The target is a DUF3077 domain-containing protein from Pseudomonas.

Target sequence: MTHTPNPDAPCHTSPIFLIAPDIDNHTLLEYACVSLASAKVMASDFARDLNGPQGHALLGIQQSIMLGELAVNRVLDNLDPP

Starting minibinder sequence: MKEEKNGKEGERERTLLRIVANLLKEAAPLLYSIVSSLSDDKGKEKEKKKIEAIAKTLESVAEILLSI

Here is the predicted structure of the unmutated complex.
């Protein structure tokens, strides 16, 4: 398989959402999906450490993050059909 | 009236993204409220920074979704 990292191509983890007028919606949505997944993990970790009202509020926020992740993934699937 | 063969699917997707963006924008003030309620415990500084990072991430994603 030819999945060797190419030294000519910079890493694809670069944040390029500054001012790139040619960045298409697919790239923006991929970045949003990765960012939401990271936020979801952080919120889940922290919710386990909190009890009472703070933990309850964080669980509600985690549900909003998961809904956003699902919606972004659905839009990505429509932009990238098999 | 209008020609929307594929516009119907794109309009639903745009509506979904706007709903998600609004939810994320509403979540950020709740996260900042959690930071305030943790009080000034010296052992809580890392937790406060993590919550602030989550809030900033959600705000940034909301701005991206609204720009689409």

All structures and binding outcomes described here came from computation, not from experiment.

## Step 1: Positions 17, 31, 54 and 61

Leu17→Val + Leu31→Val + Ile54→Trp + Val61→Thr came out behind the baseline (the best design so far) in the prediction. In the binder's first helix, Leu17 had rested on target Val75 and Leu31 on target Ile61. In its second, Ile54 had met target Met42 and Ala43, and Val61 target Ala32 and Leu36. The variant had no reliable pose, so no single substitution could be blamed.

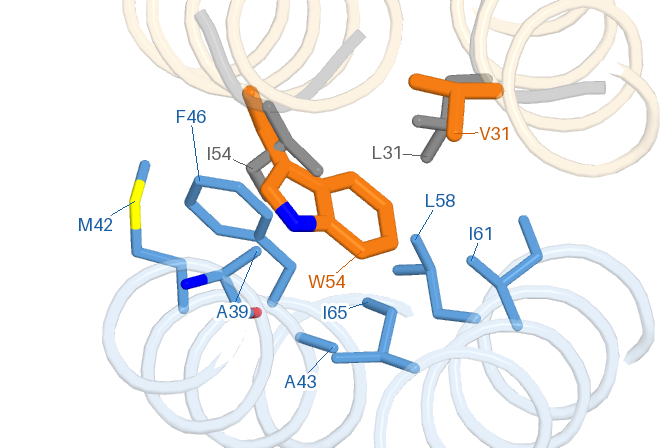
Ile54→Trp and Leu31→Val near target Met42, Ala43 and Ile61, with old side chains gray, new ones orange and target residues blue. Throughout, dashed lines are the polar contacts of just the one model drawn; the text counts only contacts that most of the models share.

## Step 2: Position 61

Val61→His was predicted to weaken binding sharply. With valine gone from its seat against target Ala32 and Leu36, the complex could not be modelled with confidence. A larger, polar ring probably fitted poorly on this nonpolar patch.

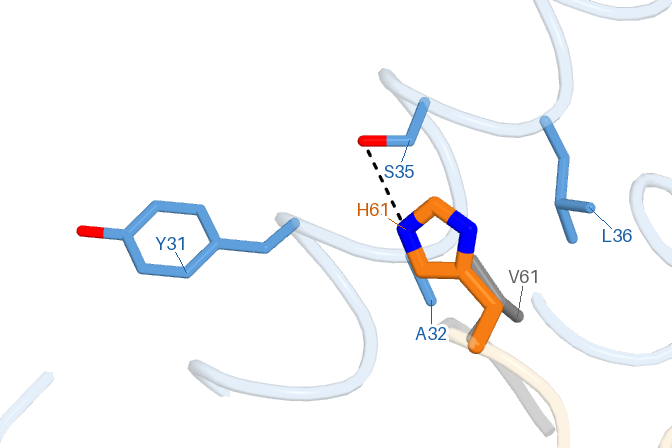
Val61→His beside target Ala32 and Leu36.

## Step 3: Position 38

Leu38→Met left predicted binding about the same. In a binder loop, leucine had grazed target Leu50 and Gln54, and methionine brushed only Gln54. Such light contact apparently left little at stake.

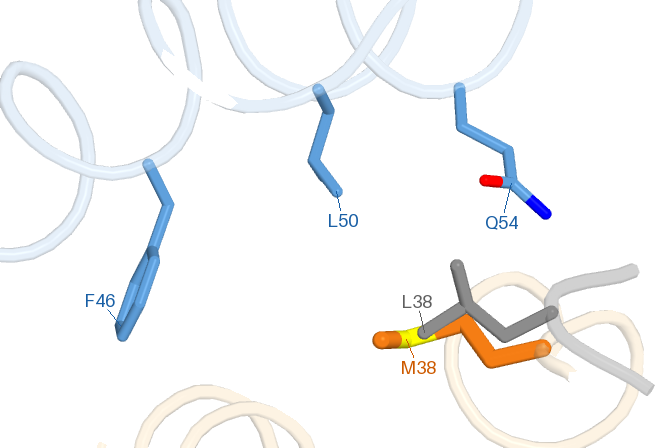
Leu38→Met near target Leu50 and Gln54.

## Step 4: Positions 38, 51, 58 and 64

Leu38→Asp + Ile51→Leu + Leu58→Gln + Ile64→Ala was expected to hurt binding badly. Binder Leu38 had been peripheral, but along the second helix Ile51 had leaned on target Phe46, Leu58 on target Ile65, and Ile64 on target Leu28 and Tyr31. No dependable pose emerged. Added polarity and lost nonpolar bulk were plausible causes, though neither was isolated.

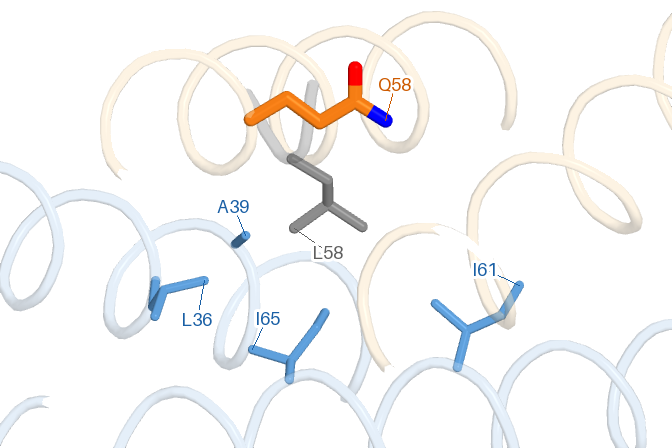
Leu58→Gln near target Leu36 and Ile65, with the variant laid onto the earlier design's pose.

## Step 5: Position 20

Val20→Leu fell far behind in the prediction. Valine, in the first helix, had sat against target Gly68, and the variant could not be placed reliably. Glycine has no side chain and lets a neighbouring helix approach closely, so the longer leucine may have lacked room.

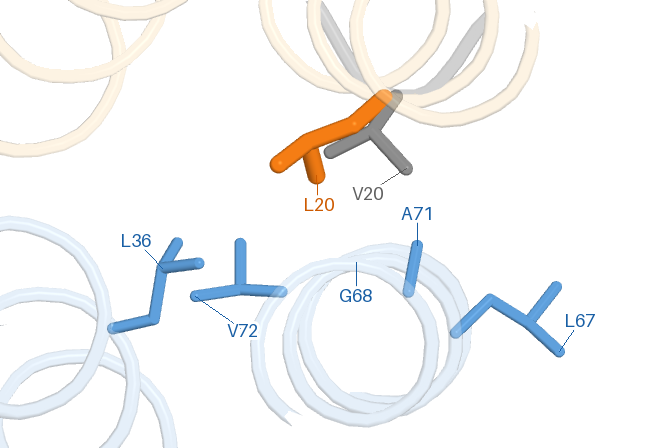
Val20→Leu facing target Gly68, Ala71 and Val72.

## Step 6: Position 16

Leu16→Phe was predicted to diminish binding. Leucine had only skimmed target Arg74 from the first helix, whereas phenylalanine lay against both Ala71 and Arg74. Binder Val20 also gained target Ala71, and binder Ile34 gained target Gln54. However, binder Glu13 lost its packing with target Val75, as did binder Ile64 with target Tyr31. The ring may have bought local contact by shifting the overall fit.

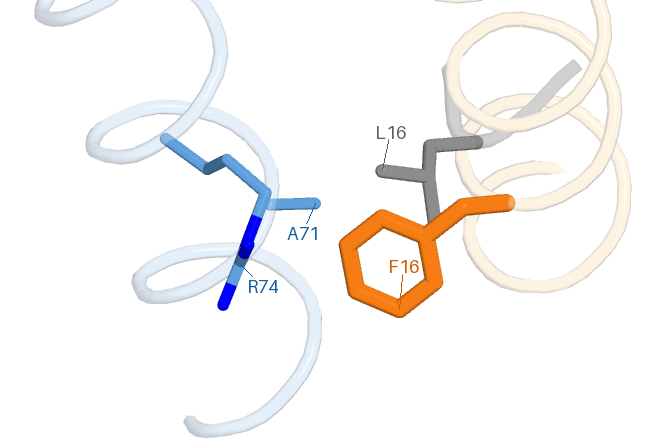
Leu16→Phe beside target Ala71 and Arg74.

## Step 7: Position 31

Leu31→Thr was predicted to strengthen binding and became the baseline. Leucine had pressed on target Ile61, which threonine hardly reached. The gains lay elsewhere: binder Ile34 picked up target Gln54 and Ala57, and binder Thr57 picked up target Ala39. The smaller side chain perhaps let both helices settle closer. This also cautioned against blaming the similarly sized Val31 for step 1.

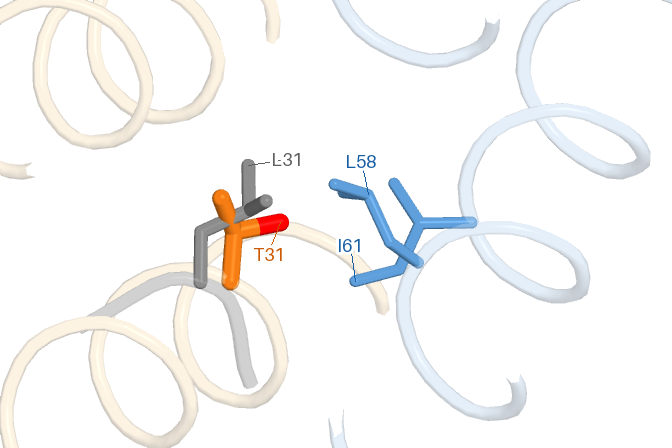
Leu31→Thr near target Leu58 and Ile61.

## Step 8: Position 57

Thr57→Ile made no appreciable difference to predicted binding, and threonine stayed. Both side chains met target Ser35 and Ala39 from the second helix. Both branch at the β-carbon, and that shared shape may have mattered more than the hydroxyl group.

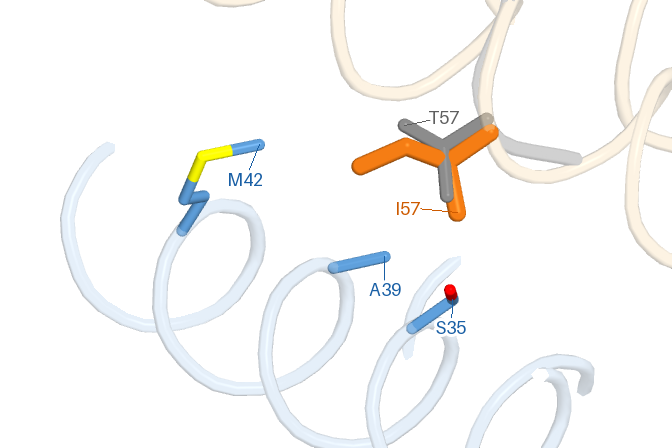
Thr57→Ile against target Ser35 and Ala39.

## Step 9: Positions 13, 16, 61 and 68

Glu13→Tyr + Leu16→Ile + Val61→Leu + Ile68→Tyr was predicted to diminish binding greatly. Binder Glu13 had touched target Val75 and Asn78, hydrogen-bonding to the latter, and binder Leu16 now rested on target Ala71. Binder Val61 had met target Ala32 and Leu36, while the terminal Ile68 had nestled against target Asn25, Leu28 and Leu29. The variant's pose was uncertain. Crowding or loss of the hydrogen bond could have contributed.

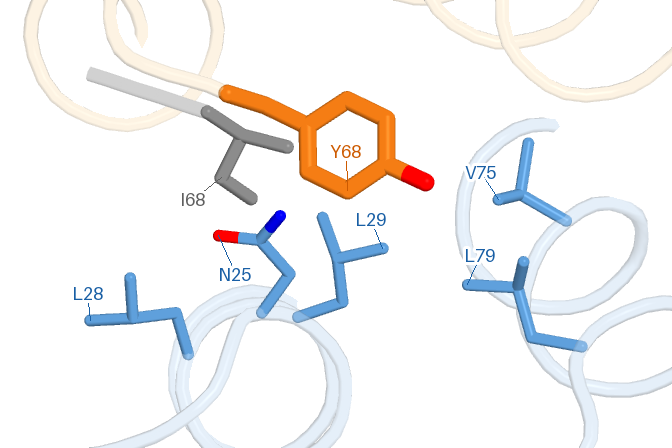
Ile68→Tyr near target Asn25, Leu28 and Leu29.

## Step 10: Position 47

Glu47→Met was expected to help binding and was carried forward. Glutamate, in the second helix, had lain against target Phe46. Methionine kept that contact and extended to target Asp49 and Leu50. Nearby, binder Leu38 settled onto target Leu50, and binder Ile51 reached target Leu58. A flexible, uncharged side chain probably suited this largely nonpolar patch better than a carboxylate, especially with an aspartate close by.

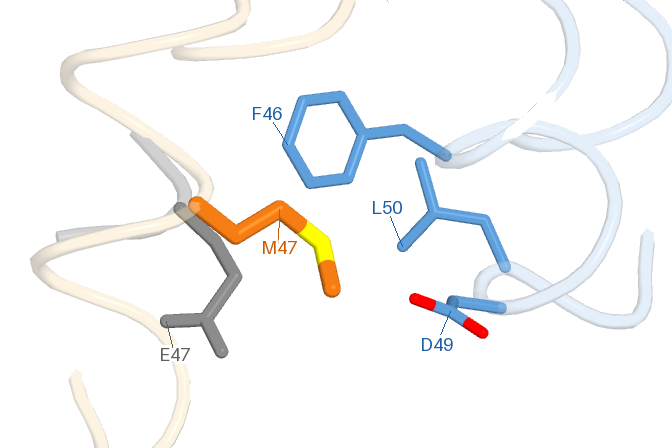
Glu47→Met beside target Phe46, Asp49 and Leu50.

## Step 11: Position 5

Lys5→Gly came out about level in the prediction and was not retained. Near the start of the first helix, neither residue held a lasting contact with the target.

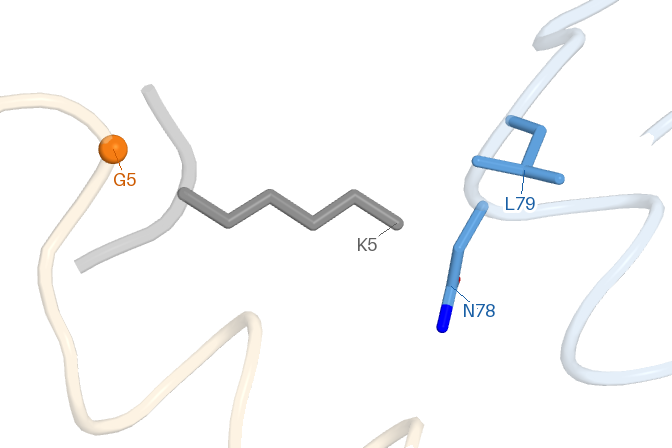
Lys5→Gly with target Asn78 and Leu79.

## Step 12: Position 5

With Lys5→Val, predicted binding was essentially unchanged, and lysine remained. Valine engaged the target no more steadily than lysine had, so its nonpolar surface apparently found no partner.

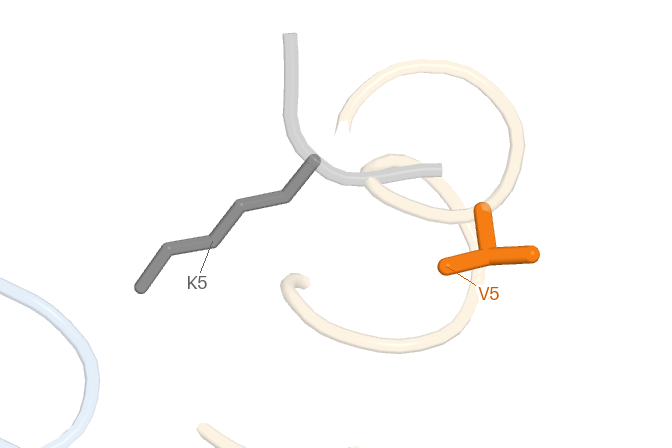
Lys5→Val with the old binder laid onto the new pose and no target residue close enough to draw.

## Step 13: Positions 16, 27, 30 and 60

Leu16→Thr + Ala27→Leu + Leu30→Gln + Ser60→Glu was predicted to boost binding, and the whole set entered the baseline. In the first helix, Thr16 met target Val75 where leucine had met Ala71. Ala27 had by then only grazed target Ile61, whereas Leu27 lay against both Ile61 and Ser64. Gln30 preserved leucine's contact with target Ile61, presumably through its methylene groups. Position 60, in the second helix, had no stable target contact before or after. Leu27 plausibly filled spare space, but no variant separated its contribution from the others.

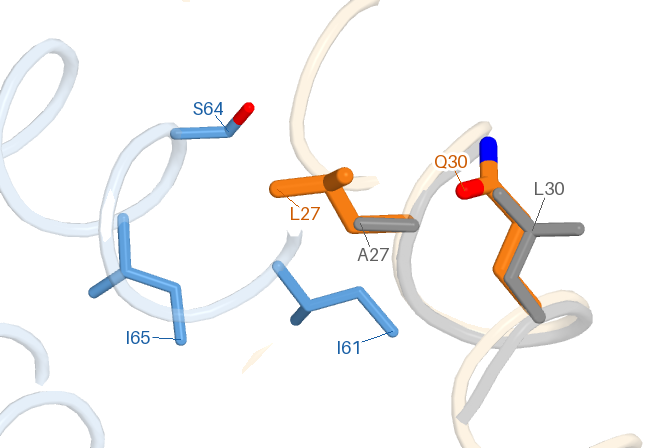
Ala27→Leu and Leu30→Gln near target Ile61 and Ser64.

## Step 14: Position 5

Lys5→Gly, made on the new baseline, had no clear effect on predicted binding and was set aside. As before, neither residue made persistent contact with the target.

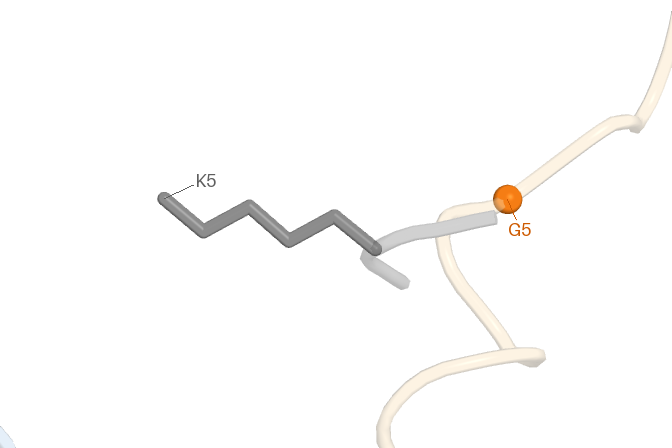
Lys5→Gly with the old binder laid onto the new pose and no target residue within drawing range.

## Step 15: Position 9

Glu9→Arg was expected neither to help nor to hurt, and the baseline stood. This early position in the first helix had no steady partner on the target with either charge, which probably explained the tolerance.

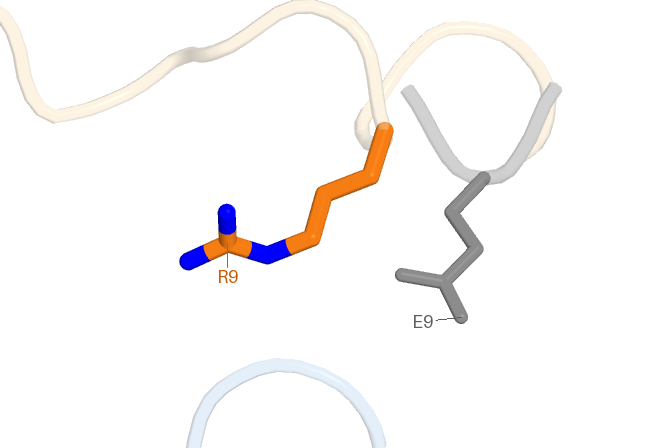
Glu9→Arg, with no target residue near enough to show.

## Step 16: Positions 17, 20, 34 and 37

Leu17→Asn + Val20→Gly + Ile34→Gln + Ser37→Asp came out far behind in the prediction. Along the first helix, Leu17 had contacted target Leu29 and Val75, Val20 target Gly68, and Ile34 target Gln54, Ala57 and Leu58. Binder Ser37 had hydrogen-bonded to target Gln54, partly through the backbone. No trustworthy pose remained. The set stripped away nonpolar surface, introduced a helix-destabilizing glycine and altered a hydrogen-bonding residue, any of which might have mattered.

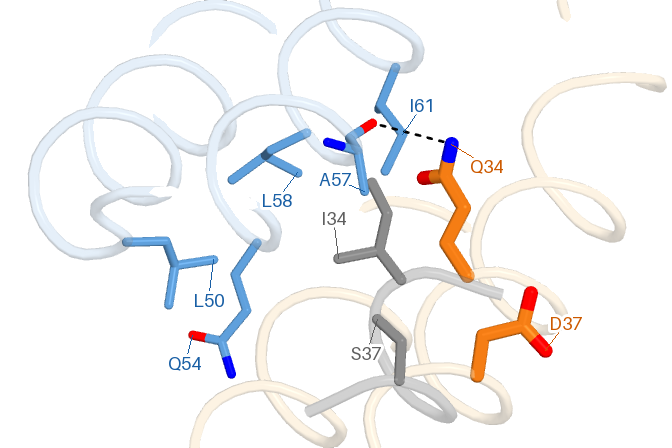
Ile34→Gln and Ser37→Asp near target Gln54, Ala57 and Leu58.

## What the predictions favor

The best design came from step 13 and carried Leu16→Thr + Ala27→Leu + Leu30→Gln + Leu31→Thr + Glu47→Met + Ser60→Glu. It finished far ahead of the start in the prediction, with a confidently modelled interface.

Final sequence: MKEEKNGKEGERERTTLRIVANLLKELAPQTYSIVSSLSDDKGKEKMKKKIEAIAKTLEEVAEILLSI

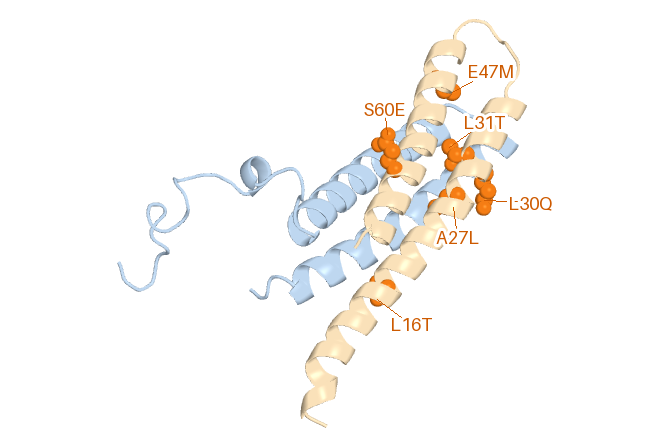
The final complex, with the target pale blue, the binder pale orange and side chains that differ from the start shown as orange spheres.

The predictions favored two helices presenting closely fitted, mostly aliphatic side chains. On the binder's first helix, Leu17, Val20, Leu24, Leu27 and Ile34 covered a surface running from target Val75 past Gly68 and Ile61 to Leu58, and taking in Leu29 and Leu36. Glu13 and Ser37 added hydrogen bonds at either end, to target Asn78 and Gln54. Position 31 did better with threonine than leucine, and the polar Thr16 and Gln30 were accommodated.

On the second helix, an uncharged Met47 was preferred beside target Phe46 and Leu50. Binder Ile51, Ile54, Leu58, Val61, Ile64, Leu65 and the terminal Ile68 continued the nonpolar stripe, although most were never varied alone. Position 57 accepted threonine or isoleucine, while positions 5 and 9 offered no gain.

The clearest things to avoid were leucine at binder position 20, opposite target Gly68, histidine at 61 and phenylalanine at 16. Sets that made several nonpolar contact residues smaller or polar also fared poorly. Overall, the predictions favored compact side chains where the helices approached closely, and longer nonpolar ones only where there appeared to be room.